# Tuning a nanobody interface on a NifU family protein

The target, a NifU family protein from Actinomycetes: MSSPAAESAVLDGAFEKFRELMASDGYALNWSLTGRNRVVVEIVAGADACADCLVPLPVMEEVMSDALERTPYTLDHVVLPGGT

The starting nanobody: EVQLVESGGGVVQPGGSLRLSCAASGFTFSDYTMSWVRQAPGKGPEWVSSIPGGDGLALYADSVKGRFTISRDNSKNTLYLQMNSLRPEDTALYYCARDKRDNLLIVTPGHFDHSSQGTLVTVSS

Folding the sequences together gives this model.
Amino acid sequence: MSSPAAESAVLDGAFEKFRELMASDGYALNWSLTGRNRVVVEIVAGADACADCLVPLPVMEEVMSDALERTPYTLDHVVLPGGT
Amino acid sequence: EVQLVESGGGVVQPGGSLRLSCAASGFTFSDYTMSWVRQAPGKGPEWVSSIPGGDGLALYADSVKGRFTISRDNSKNTLYLQMNSLRPEDTALYYCARDKRDNLLIVTPGHFDHSSQGTLVTVSS
Repeated sequence: MSSPAAESAVLDGAFEKFRELMASDGYALNWSLTGRNRVVVEIVAGADACADCLVPLPVMEEVMSDALERTPYTLDHVVLPGGT
Repeated sequence: EVQLVESGGGVVQPGGSLRLSCAASGFTFSDYTMSWVRQAPGKGPEWVSSIPGGDGLALYADSVKGRFTISRDNSKNTLYLQMNSLRPEDTALYYCARDKRDNLLIVTPGHFDHSSQGTLVTVSS
């Protein structure tokens, strides 16, 4: 349906604000596709970031799902840093 | 000097409602994400809700979603928590806290640089 470059632009745009916010506190936000229009979001804690300091997983999933609301993609799940 | 002063706690029956307030001073209130945290007897702190200073989504723990509403009035430097349909498991010391970095996705006590002393909410028959 969409080209890989067009999919990346849509998803990068949807998560841009959160990627920037998380990066300022030492976390990386990565996304990947697991199905046709299903997205997995992974939050990675850098060396100086607290792995278990984030909102609970269901709350994070609500936030990431809301970020995708205006896109053709749906959230599959979120992966939080280990040690939660 | 940053100060957070909460009020509104008390004893209420199950199904009842309370509204907590947190008066803030000594900082630019609208620049900060604010949170409510509770601690039940014998338990560790539990994050309840957060609201950003500017635009953005208010967040709730699943245990309170649909029953509690966080709000703020930046003109009065006051944070609120409206608690409806209260249950015995909501019994706890409730306190408000200021986010160290204005990142509403981080909710541990180490990320809060100031907190109020707390107001006791008791839900019992």

The site combines helical residues, including target L21, M22, D25, V59, M60 and V63, with strand residue Y27 and a loop carrying C53 and V55. The nanobody's CDR3 lies along that loop, while its W47 and L59 rest against target V59. Numbering is sequential along each chain. Every structure and binding outcome here is a computational prediction, not a measurement.

## CDR3 and the CDR2 edge

The mutant D55I+R101L is expected to be a weaker binder than the start. In CDR2, D55 only grazes target K17, whereas R101 in CDR3 forms a salt bridge with target D25. The mutant cannot be placed reliably. Leucine's inability to pair with a carboxylate is a plausible cause, though D55I may contribute.

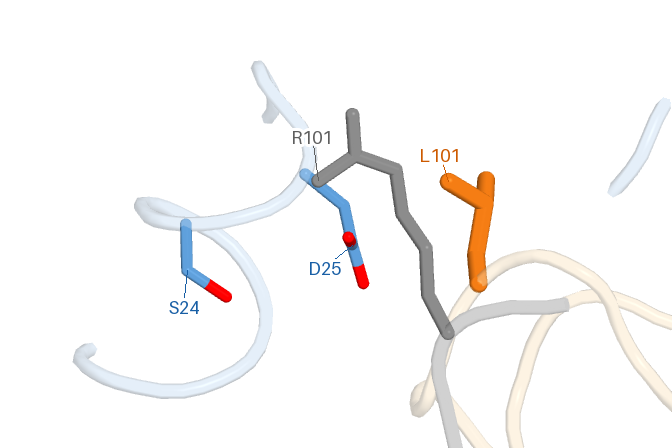
R101L beside target S24 and D25, with the old side chain gray, the new one orange and target residues blue. Each close-up shows one of several predicted models, with close polar atoms joined by dashes; only those that persist from model to model count as bonds in the text.

L105F+V107L is predicted to destabilize the complex. Binder L105 sits among target M22, M60 and V63, and binder V107 leans on target V55. Their backbones hydrogen-bond to target V55 and C53, respectively. No dependable pose emerges, so enlarging both side chains may disturb that pairing.

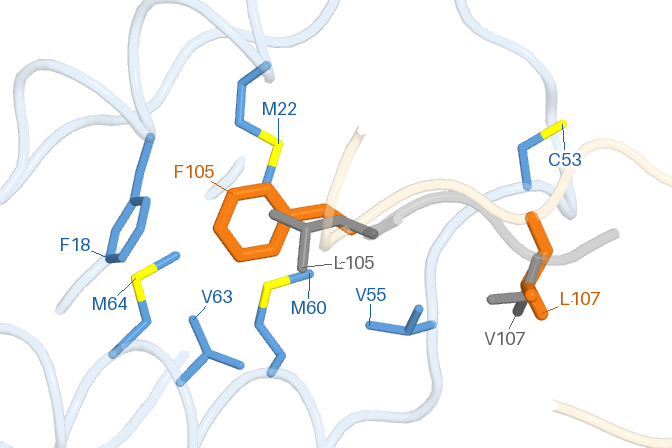
L105F+V107L among target F18, M22, C53, V55, M60, V63 and M64.

With L57T+L104I, predicted binding is essentially unchanged, and the start remains the running best. Threonine gives up L57's faint contact with target V63, while isoleucine at 104 brushes target V55 as leucine did. Both positions look peripheral.

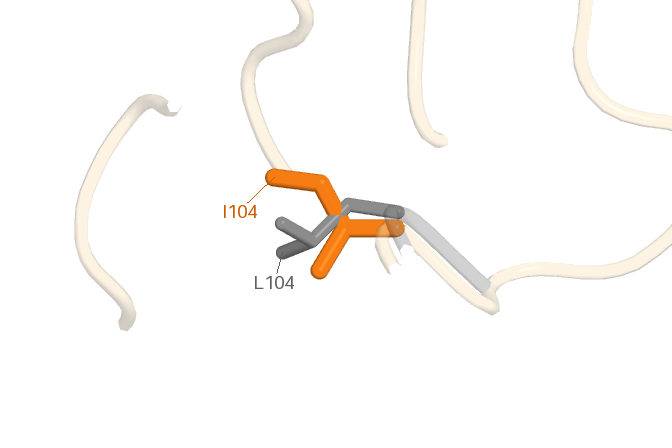
L104I, with no target residue near enough to be drawn.

T108G is expected to enhance affinity and becomes the running best. Threonine rested against target C53, whereas glycine makes a backbone-to-backbone hydrogen bond with it. Removing the branched side chain probably lets the main chain approach and extend the pairing made by binder V107.

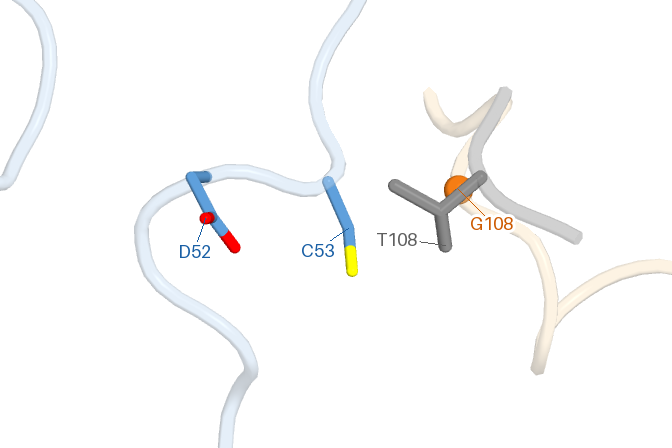
T108G beside target D52 and C53.

## Around target D25 and C53

R101S+G108S leaves predicted binding about level and is not kept. Serine at 101 replaces the salt bridge to target D25 with a hydrogen bond and loses arginine's contacts with target S24. Serine at 108 retains the backbone bond to target C53 and nestles against it. Together, these small polar residues seem tolerated.

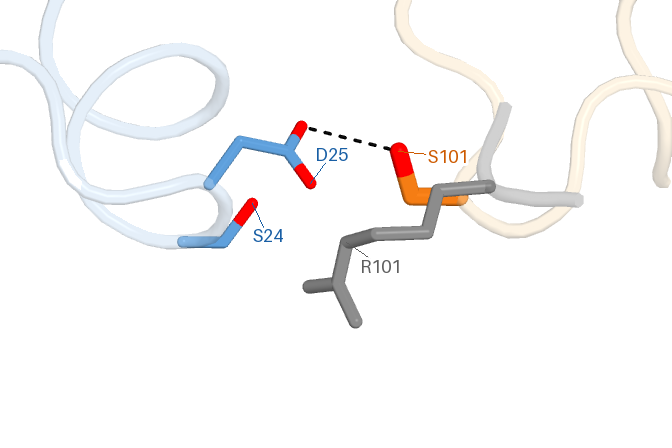
R101S beside target S24 and D25.

N103R is predicted to diminish binding. In the running best, this CDR3 asparagine hydrogen-bonds to target D25 and the backbone of target L21. Arginine might seem a natural partner for aspartate, but the mutant has no convincing placement, suggesting that this spot needs a short polar group.

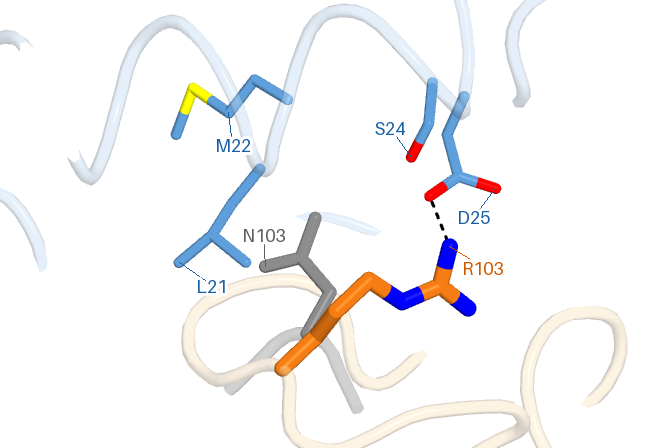
N103R with target L21, M22, S24 and D25.

V107K+G108V is expected to be a much weaker binder. Both original residues bond to the backbone of target C53, and the mutant finds no reliable pose. Lysine would bring charge against hydrophobic target V55, while valine restores threonine-like branching at 108. Either could be responsible.

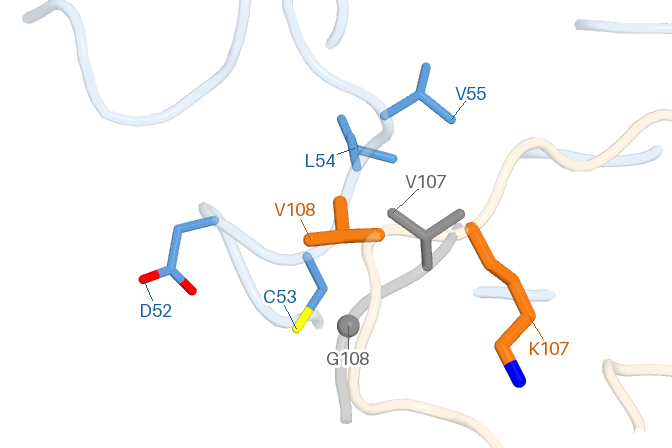
V107K+G108V laid onto the earlier design's pose, with target D52, C53, L54 and V55.

## The rim and the CDR3 flanks

For L57F, predicted binding is about the same, so leucine stays. This CDR2 position trades a glancing contact with target D66 for one with target V63, and binder N103 gains packing against target D25. The ring apparently finds little surface to bury.

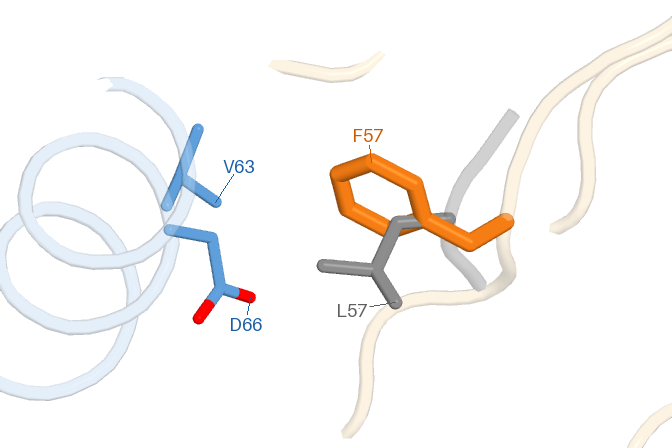
L57F near target V63 and D66.

N103L+V107Q is predicted to destabilize the complex severely. Leucine cannot reproduce asparagine's side-chain hydrogen bonds to target L21 and D25, and glutamine would put a polar amide against target V55. The mutant's placement is uncertain, and the two effects cannot be separated.

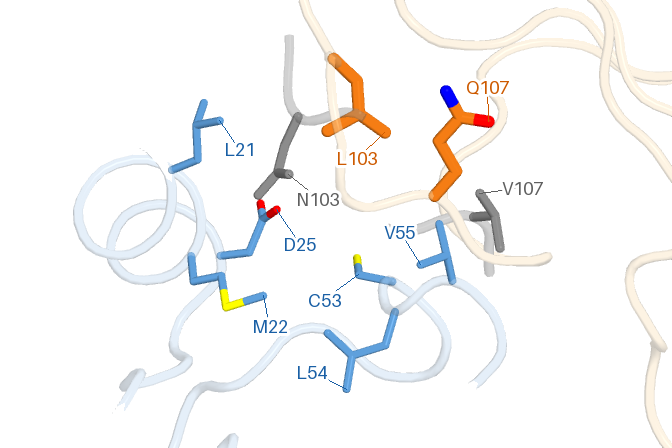
N103L+V107Q with target L21, M22, D25, C53, L54 and V55.

R101S+G110E is predicted to boost binding, and both mutations join T108G in the running best. Serine again hydrogen-bonds to target D25. Further along CDR3, glutamate skims target C50 and C53, where glycine had no lasting contact. These contacts do not readily explain the gain, and neither mutation is tested alone.

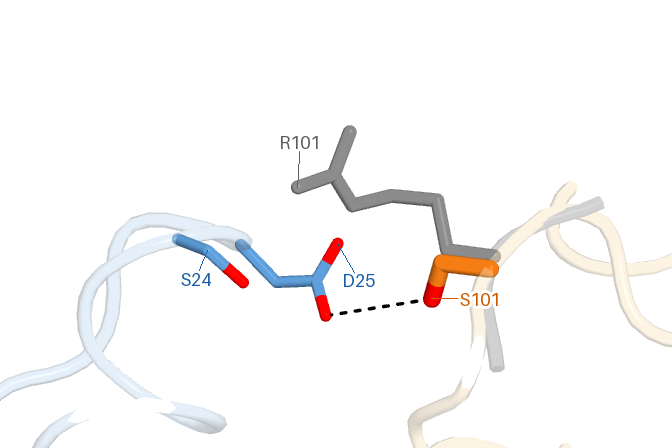
The R101S mutation of this pair, with target S24 and D25.

L57I+L104H has no appreciable effect on predicted binding and is set aside. Position 57 still lacks a steady partner, and histidine only brushes target L21 and V55. Binder N103 gains a hydrogen bond to the target L21 backbone and packing on target D25, while binder D62 loses contact with target P58.

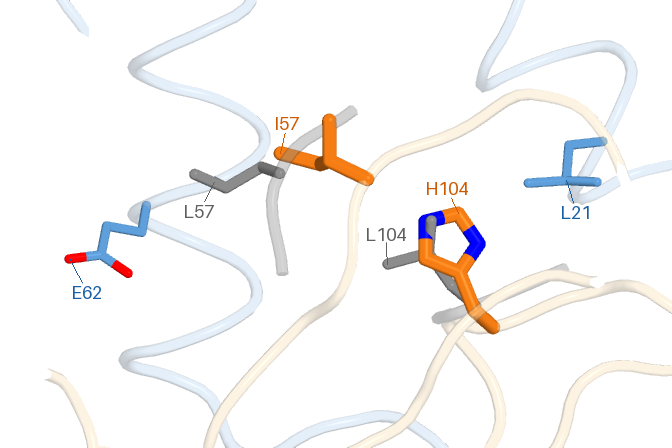
L57I+L104H near target L21 and E62.

## The hydrophobic patch and its neighbours

L105F alone is expected to reduce affinity. Leucine now contacts target F18, M22, M60 and V63. Phenylalanine keeps these and the backbone bond to target V55, and also reaches target L21, whose backbone gains a hydrogen bond from binder N103. The contacts do not explain the loss, although the ring may strain the loop in this setting.

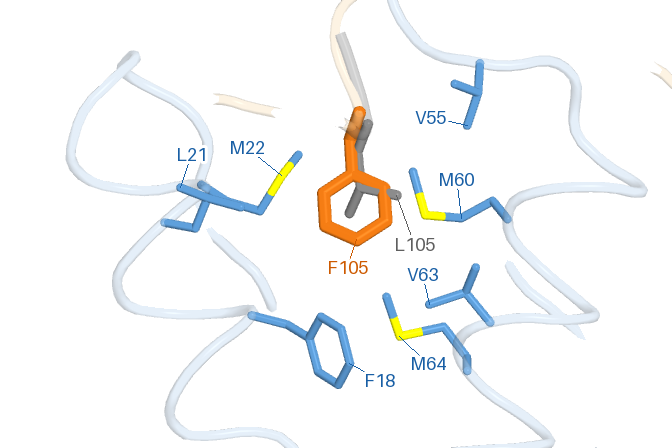
L105F among target F18, L21, M22, V55, M60, V63 and M64.

With N103H+G108M, predicted binding is sharply reduced. Asparagine lay against target L21 and bonded to target D25, while glycine paired with target C53. No trustworthy pose remains, perhaps because one or both replacements are too bulky for these close approaches.

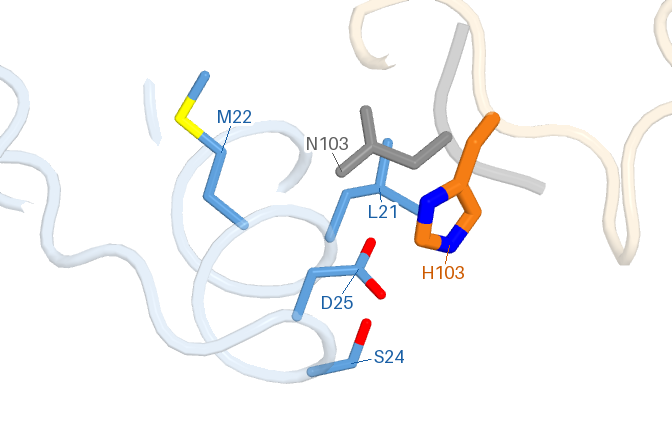
N103H with target L21, M22, S24 and D25.

I106F is predicted to diminish binding greatly. This CDR3 isoleucine fits between target D25, Y27 and C53, and the mutant cannot be positioned with confidence. Since both side chains are hydrophobic, the ring's size or flat shape is the likely problem.

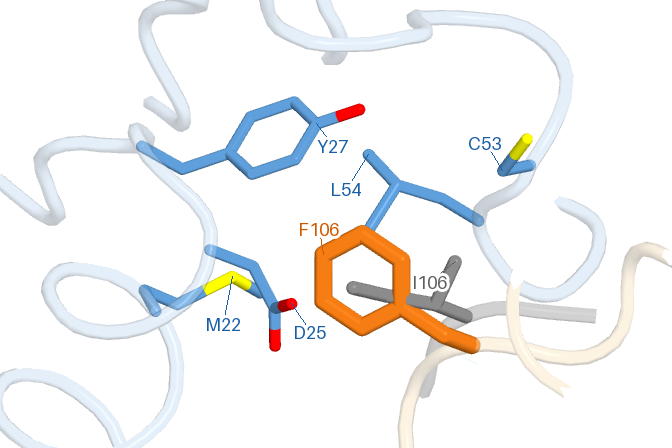
I106F among target M22, D25, Y27, C53 and L54.

L59W is expected to give a far weaker binder. The leucine, at the end of CDR2, lies against target V59 and V63 on successive helical turns. Tryptophan yields no well-defined complex, possibly because its indole holds the surfaces apart.

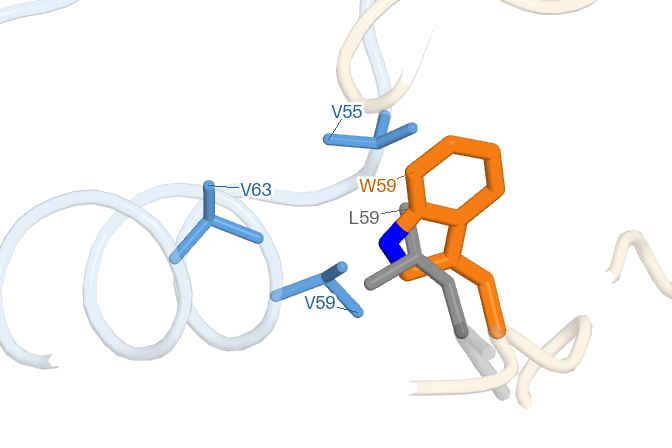
L59W beside target V55, V59 and V63.

L104P+L105F is predicted to stabilize the complex and is carried forward. Proline lightly touches target L21 as well as V55. Phenylalanine again adds target L21 to leucine's contacts, while binder L59 and D62 lose their packing on target V59 and P58, respectively. Because L105F alone lowers predicted binding on the same background, proline makes the difference, perhaps by shaping the loop to seat the ring. Proline alone is untested, so the ring's own contribution remains unknown.

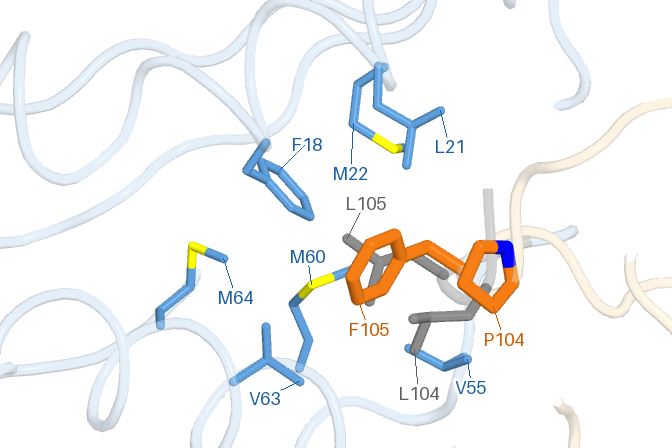
L104P+L105F among target F18, L21, M22, V55, M60, V63 and M64.

## The whole interface

The overall best design carries R101S+L104P+L105F+T108G+G110E. It is expected to be a much stronger binder than the start, with moderate confidence in the modelled interface.

Its sequence: EVQLVESGGGVVQPGGSLRLSCAASGFTFSDYTMSWVRQAPGKGPEWVSSIPGGDGLALYADSVKGRFTISRDNSKNTLYLQMNSLRPEDTALYYCARDKSDNPFIVGPEHFDHSSQGTLVTVSS

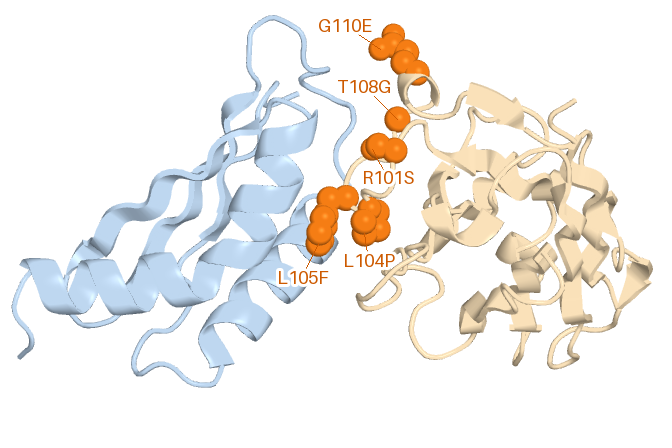
The final complex, with the target pale blue, the binder pale orange and side chains that differ from the start as orange spheres.

The predictions favor a CDR3 whose backbone at 105, 107 and 108 pairs with target V55 and C53. Binder position 105 needs a hydrophobic side chain for the patch around target M22, M60 and V63: leucine, or phenylalanine when proline precedes it. Isoleucine suits 106, valine 107 and glycine 108, where serine also appears tolerated.

Facing target D25, the predictions favor asparagine at 103 and a hydrogen-bond donor at 101, where serine does well alongside glutamate at 110. Outside CDR3, binder W47 covers target V55, P56 and V59, and binder K65 forms a salt bridge with target E62, though neither is varied. Position 57 seems permissive.

The clearest things to avoid are large aromatics at binder 59 and 106, and arginine at 103. Polar or charged residues at 107 and bulk at 108 also look unfavorable, although that evidence comes mostly from double mutants.